# Mutating a minibinder against a Polynucleobacter carrier domain-containing protein

The target is a carrier domain-containing protein from Polynucleobacter.

Target sequence: MLTFDNIISLIQDSLDGLYSASMIESKIQISDNTPLFGGQSNIDSMCFVALITDVEDGLCRSTGKDVFVVLSDIEELYPDSPVLTAGMLANYLVSLGND

Starting binder: SPDVELRVSPDGRSATVTVEHDGETVEFDVTPDDFYEVVDLRRPVLVEAEAGGRRYSAPLSIRRTRDGFIVLILVHNEDDELIGENSERIPLPN

Computed backbone of the complex, before any changes:
Amino acid sequence: MLTFDNIISLIQDSLDGLYSASMIESKIQISDNTPLFGGQSNIDSMCFVALITDVEDGLCRSTGKDVFVVLSDIEELYPDSPVLTAGMLANYLVSLGND
Amino acid sequence: SPDVELRVSPDGRSATVTVEHDGETVEFDVTPDDFYEVVDLRRPVLVEAEAGGRRYSAPLSIRRTRDGFIVLILVHNEDDELIGENSERIPLPN
Repeated sequence: MLTFDNIISLIQDSLDGLYSASMIESKIQISDNTPLFGGQSNIDSMCFVALITDVEDGLCRSTGKDVFVVLSDIEELYPDSPVLTAGMLANYLVSLGND
Repeated sequence: SPDVELRVSPDGRSATVTVEHDGETVEFDVTPDDFYEVVDLRRPVLVEAEAGGRRYSAPLSIRRTRDGFIVLILVHNEDDELIGENSERIPLPN
């Protein structure tokens, strides 16, 4: 069973991996409110796409299911938000992965 | 119709991604090398296009599913401003 905290850890692991691969210049320590995409995000669009891909892979390995992020589905869940935070992504993935 | 279209070549080794935003149509060619990297190696690629005398660039992810593809593309203009974000499930043609 996926938990919110498990997914937050996956997101953190992916960002640490991007840092190790020199795709980002500084380590990013996330919290639930850390912006990943939009307004004040500290990662660029290529890094965001890489993050999503890596998180999907991690979920596939841990659950045995093909988990795919669809941004339009997240926008339906959070229609008024100009920013996607780590917590919002984790909430979305908890519901998707435990389906 | 969706804001993004994916057209895979007949040999299955390249593609074109078409994005419509604010009445503009921008067509990104996904070369065989980029297609292999994005689909088979699951690594996003940066694709570029020109439309209406303007240049565009976009990080692109394409994931093959049993029923089709999932495409994520983040289109930027020449000033590196995000002008379109598209994520869509694209069914296989019949």

All structures and binding outcomes here are computed predictions, with no affinity measurements behind them.

## Design 1: p.Arg42Gln/p.Leu82Phe/p.Glu88Ser

In the starting binder, the first parent, Arg42 forms a salt bridge with target Asp57, Leu82 touches target Phe37, and Glu88 has no steady partner. What do glutamine, phenylalanine and serine do in their places?

Predicted affinity stays about level, and the parent is kept. Phe82 still meets target Phe37, while Gln42 and Ser88 make no lasting contact, suggesting that the salt bridge is dispensable.

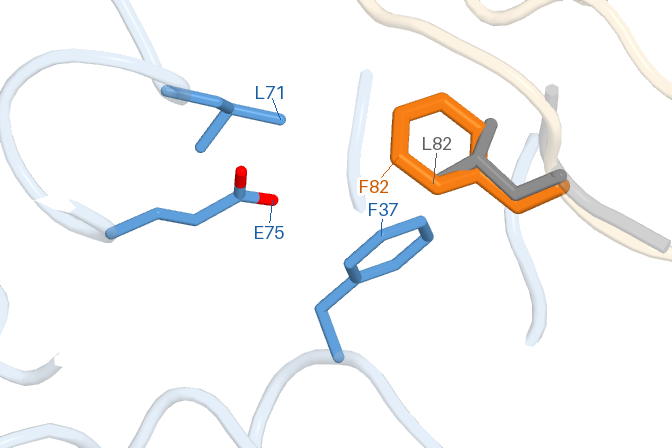
Mutation p.Leu82Phe near target Phe37, Leu71 and Glu75, parent overlaid on the new pose, with the old side chain gray, the new orange and target residues blue. Each close-up shows one of several predicted models, with close polar atoms joined by dashes; the discussion ignores those that don't recur across predictions.

## Design 2: p.Pro44Tyr/p.Leu46Trp/p.Arg63His

Binder Pro44 rests on target Met46, Val49 and Ala50, and binder Leu46 grazes that methionine. Binder Arg63 pairs with target Glu56 and Asp57 and lies against Phe68. How do three aromatic replacements fare?

Predicted affinity falls sharply. Tyr44 keeps proline's partners and Trp46 packs against target Met46. His63 retains target Phe68 and hydrogen-bonds to Glu56 but loses both salt bridges, a plausible cost that cannot be separated from the added bulk.

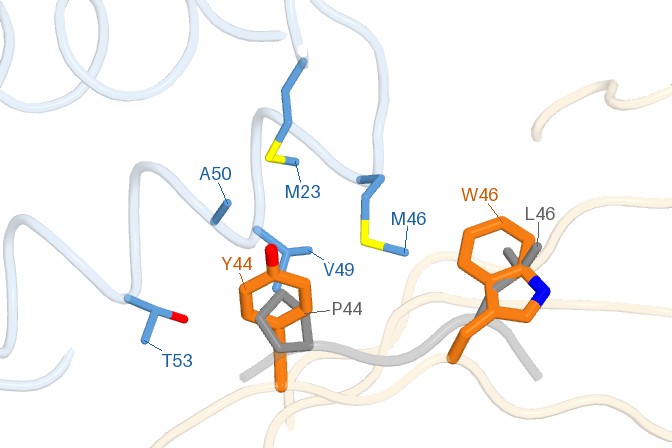
Mutations p.Pro44Tyr/p.Leu46Trp near target Met46, Val49 and Ala50.

## Design 3: p.Arg63Leu

What if only Arg63 changes, offering leucine to target Glu56, Asp57 and Phe68?

This is predicted to weaken binding greatly, and no reliable pose emerges. Leucine cannot pair with acids, so arginine's charge and reach probably matter.

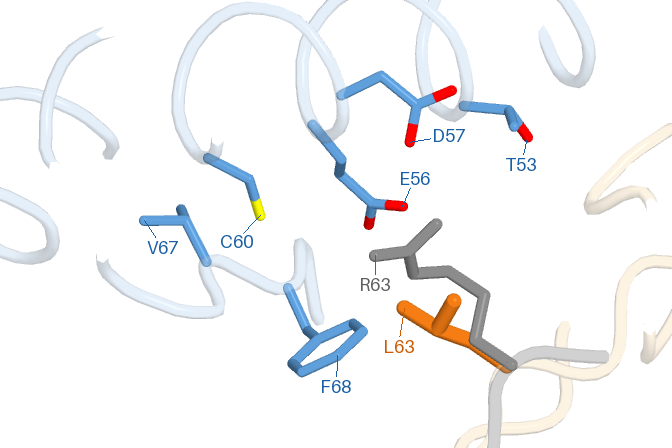
Mutation p.Arg63Leu on the parent's pose, near target Glu56, Asp57 and Phe68.

## Design 4: p.Arg42Lys/p.Leu46Ala/p.Arg63Tyr

Binder Arg42 and Arg63 both pair with target Asp57, while Leu46 skims target Met46. What follows when the arginines become lysine and tyrosine, and the leucine alanine?

Predicted affinity falls steeply, and the binder cannot be placed with confidence. Losing Arg63 may again be enough to explain it.

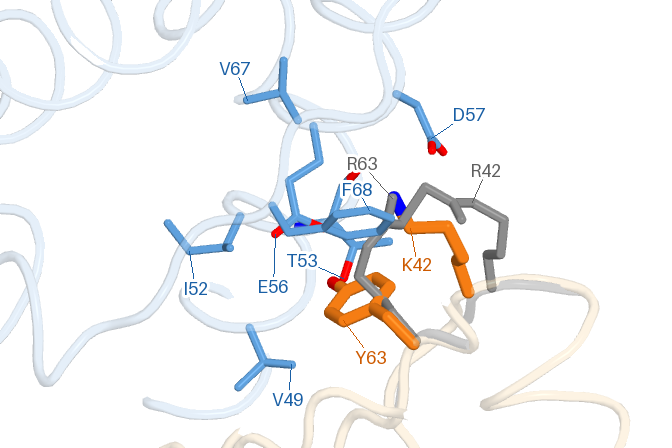
Mutations p.Arg42Lys/p.Arg63Tyr on the parent's pose, near target Glu56, Asp57 and Phe68.

## Design 5: p.Val45Ile/p.Leu72Phe/p.His76Phe

On the binder's strands, Val45 brushes target Met46, Leu72 touches target Val49 and Leu71, and His76 hydrogen-bonds to target Ser45. What comes of an isoleucine and two phenylalanines?

They are predicted to strengthen binding, and this design becomes the parent. Phe72 adds target Phe48 and Ile52 to leucine's partners, Phe76 lies against target Phe37 and Ser45, and Ile45 remains peripheral. Fuller coverage of hydrophobic surface likely helps, though no single mutation can be credited.

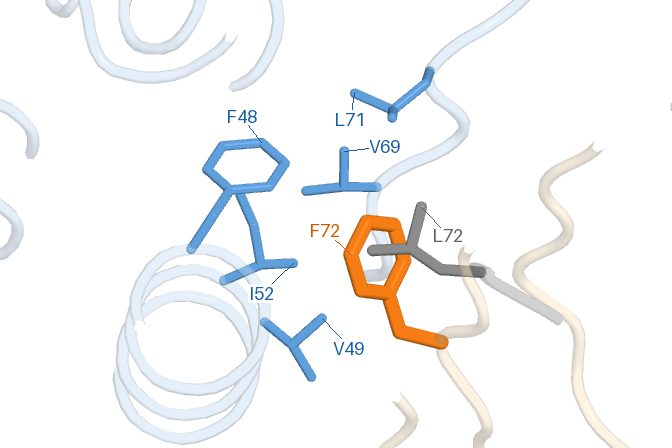
Mutation p.Leu72Phe among target Phe48, Val49, Ile52 and Leu71.

## Design 6: p.Arg42Lys/p.Ser61Phe/p.Ser87Val

Binder Ser61 hydrogen-bonds to target Thr53, and Ser87 to the backbone of target Val69. What happens if they become phenylalanine and valine, while Arg42, originally paired with target Asp57, becomes lysine?

The trio is predicted to diminish binding severely, leaving the pose uncertain. Neither serine replacement has a hydroxyl for hydrogen bonding, and Phe61 may crowd the target helix.

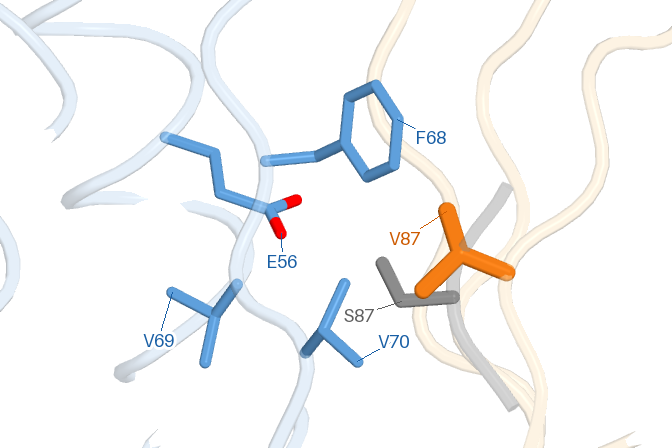
Mutation p.Ser87Val on the parent's pose, near target Phe68, Val69 and Val70.

## Design 7: p.Val38Ala

Val38, in the binder's first helix, has no steady contact with the target. Does trimming it to alanine matter?

Predicted affinity rises greatly, making this the new parent. Ala38 makes no steady contact either. Elsewhere, binder Arg63 trades its salt bridges with target Glu56 and Asp57 for one with Asp54, Pro44 exchanges target Val49 for Met23, and Ser61 gains target Val49. The binder may settle differently, but the contacts do not clearly explain the gain.

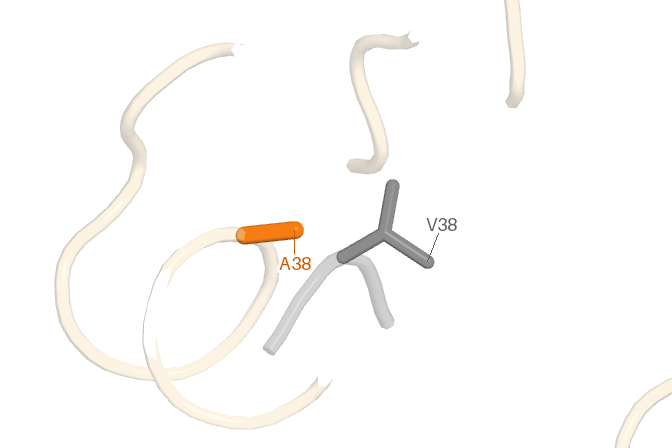
Mutation p.Val38Ala, with no target residue close enough to draw.

## Design 8: p.Leu74Gln

Binder Leu74, on the strand carrying Phe72 and Phe76, touches target Phe37 and Val49. How does glutamine do here?

It is predicted to weaken binding greatly, with no dependable pose. Burying a polar amide against these nonpolar side chains is probably costly.

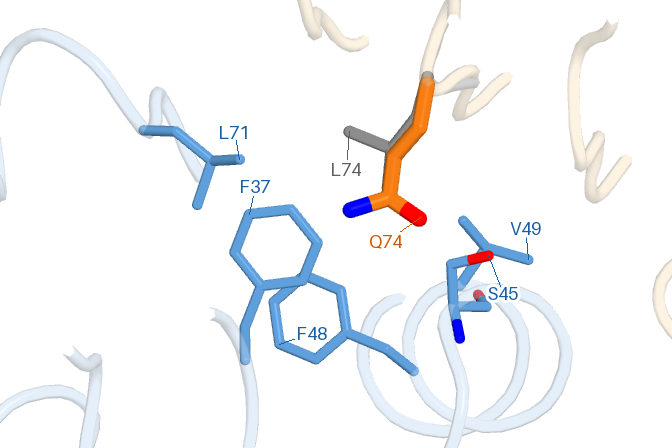
Mutation p.Leu74Gln on the parent's pose, near target Phe37, Phe48 and Val49.

## Design 9: p.Arg89His

Binder Arg89 forms a salt bridge with target Asp66 and leans on Phe68. What does histidine change?

Predicted affinity hardly moves, so the parent stays. His89 touches both partners and hydrogen-bonds to target Asp66, apparently an adequate substitute for the charge pair.

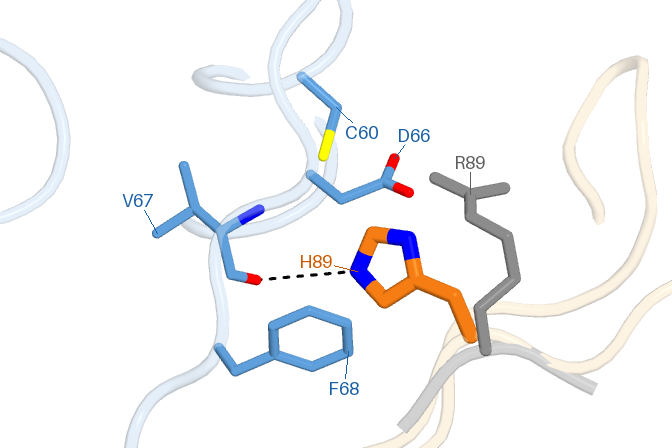
Mutation p.Arg89His near target Asp66 and Phe68.

## Design 10: p.Arg63Asp/p.Leu74Ala/p.Leu82Ser

Binder Arg63 now pairs with target Asp54, while Leu74 and Leu82 both touch target Phe37. What results from aspartate, alanine and serine?

Predicted affinity falls far, and no trustworthy pose is found. Asp63 would face a like charge and the smaller residues would cover less hydrophobic surface; either could contribute.

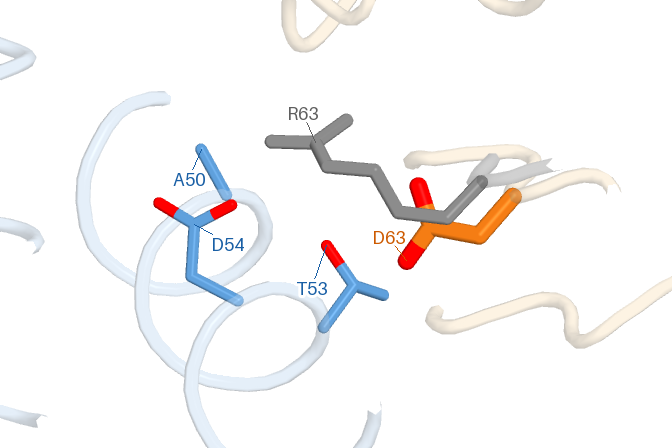
Mutation p.Arg63Asp on the parent's pose, near target Ala50, Thr53 and Asp54.

## Design 11: p.Glu85Val

Binder Glu85 lies against target Leu71 and hydrogen-bonds to its backbone. How does valine compare at this strand position?

The swap is predicted to diminish binding markedly. Val85 still touches target Leu71 but lacks the hydrogen bond, and binder Pro59 and Ser61 lose contact with target Val49. That bond may help hold the binder in place.

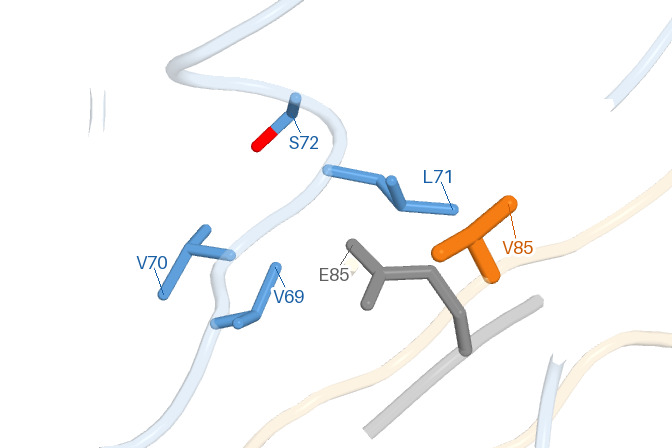
Mutation p.Glu85Val near target Val70, Leu71 and Ser72.

## Design 12: p.Pro44Ser

Pro44, in a binder loop, touches target Met23, Met46 and Ala50. What is serine's effect?

Predicted binding is essentially unchanged, and the parent is retained. Ser44 packs only against target Met46 but hydrogen-bonds to its backbone, perhaps offsetting the lost packing.

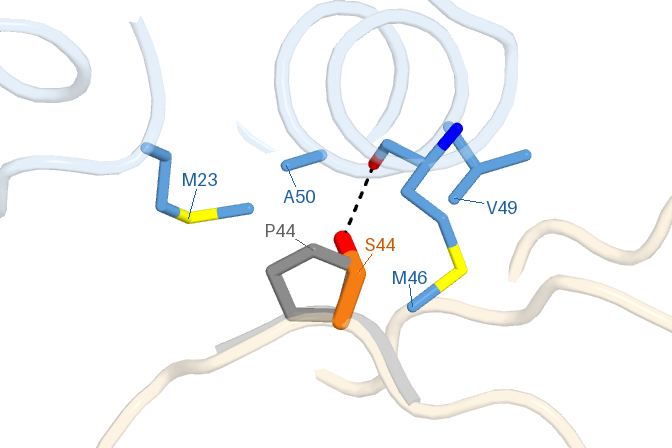
Mutation p.Pro44Ser near target Met23, Met46 and Ala50.

## Design 13: p.Ile45Tyr/p.Leu82Phe/p.Glu88Asp

Binder Ile45 and Glu88 just graze target Met46 and Phe68, respectively, and Leu82 meets target Phe37. What do two rings and a shorter acid bring?

Predicted affinity falls heavily, although all three positions keep their contacts. Binder Arg63 switches from target Asp54 to Glu56, but the cause is unclear. Since Phe82 appeared tolerated in design 1, the other mutations seem likelier contributors.

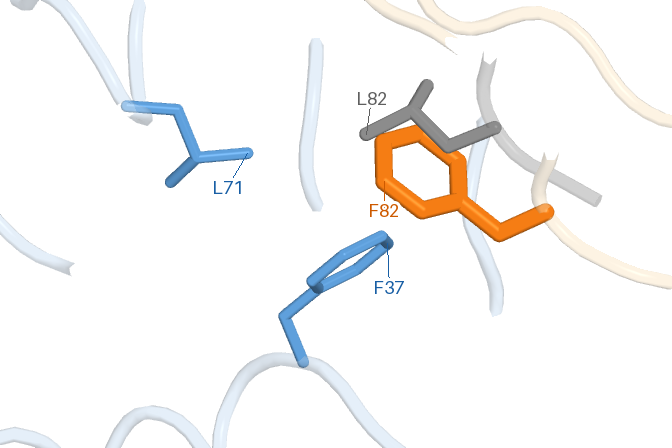
Mutation p.Leu82Phe near target Phe37 and Leu71.

## Design 14: p.Ser61Val/p.Leu82Asn/p.Arg89Tyr

Binder Ser61 hydrogen-bonds to target Thr53, Leu82 touches target Phe37, and Arg89 pairs with target Asp66. How do valine, asparagine and tyrosine fare?

Together they are predicted to weaken binding substantially. Their packing partners remain, but the hydrogen bond and salt bridge vanish, and polar Asn82 faces an aromatic ring. Any of these could be responsible.

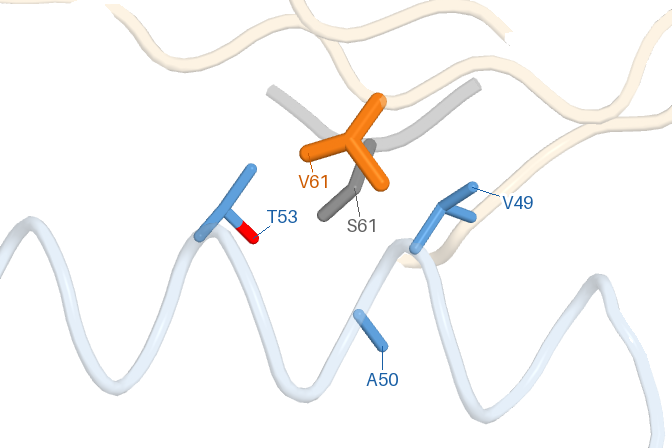
Mutation p.Ser61Val near target Val49, Ala50 and Thr53.

## Design 15: p.Leu46Ile/p.Glu85Met/p.Ser87Phe

Binder Leu46 touches target Met46, while Glu85 and Ser87 hydrogen-bond to the target's Leu71 backbone and Glu56, respectively. What happens with isoleucine, methionine and phenylalanine?

Predicted affinity falls sharply. Ile46 and Met85 keep their packing, and Phe87 meets target Ile52, Glu56 and Phe68, but both hydrogen bonds disappear. As in design 11, nonpolar contact seems a poor replacement.

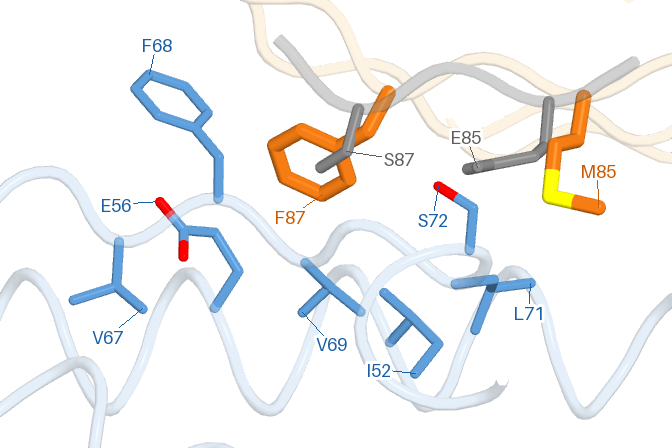
Mutations p.Glu85Met/p.Ser87Phe near target Ile52, Glu56, Phe68 and Leu71.

## Design 16: p.Phe72Thr

Binder Phe72 sits against target Phe48, Val49, Ile52 and Leu71. What does threonine do there?

It is predicted to diminish binding greatly. Thr72 reaches only target Val49, and binder Glu85 loses its hydrogen bond. The small polar side chain probably leaves the hydrophobic patch underfilled.

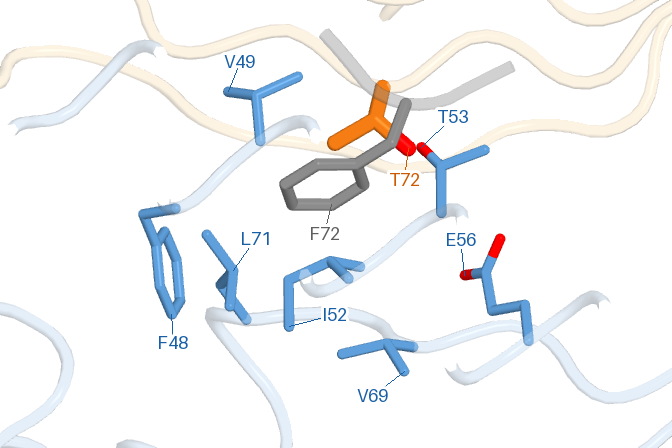
Mutation p.Phe72Thr among target Phe48, Val49, Ile52 and Leu71.

## What this target wants from a binder

Design 7, carrying p.Val38Ala/p.Val45Ile/p.Leu72Phe/p.His76Phe, is the best overall, with a confidently modelled interface and predicted affinity far above the starting binder's.

Final binder: SPDVELRVSPDGRSATVTVEHDGETVEFDVTPDDFYEAVDLRRPILVEAEAGGRRYSAPLSIRRTRDGFIVFILVFNEDDELIGENSERIPLPN

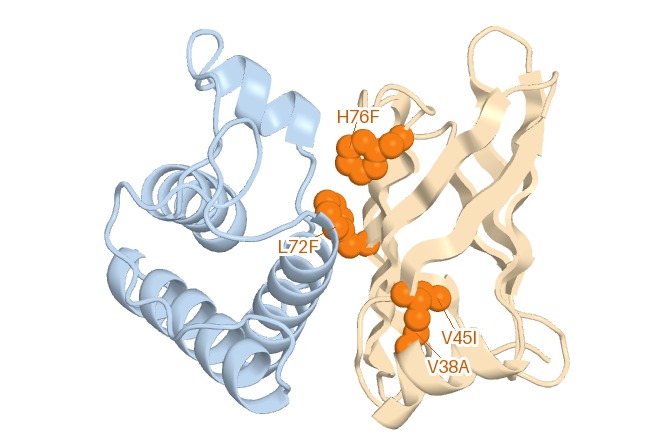
The final complex, target pale blue and binder pale orange, with mutated side chains as orange spheres.

The predictions favor a hydrophobic binder strand, with Phe72, Leu74 and Phe76 covering target Phe37, Phe48, Val49, Ile52 and Leu71. Single mutations support a large nonpolar residue at 72 and a nonpolar one at 74, while Phe76 is never tested alone.

Around this core, they favor positive Arg63 facing the target helix's acids and Glu85 hydrogen-bonding to the backbone of target Leu71. Small hydrogen-bonding serines seem to suit binder positions 61 and 87, though only combined mutations suggest so. Away from the contacts, alanine is preferred to valine at 38.

Binder positions 44 and 89 accept serine and histidine, and 42 appears to accept glutamine. The changes to avoid, by these predictions, are removing the positive charge at 63, putting polar residues at 72 or 74, and trading the surrounding hydrogen bonds for nonpolar contact.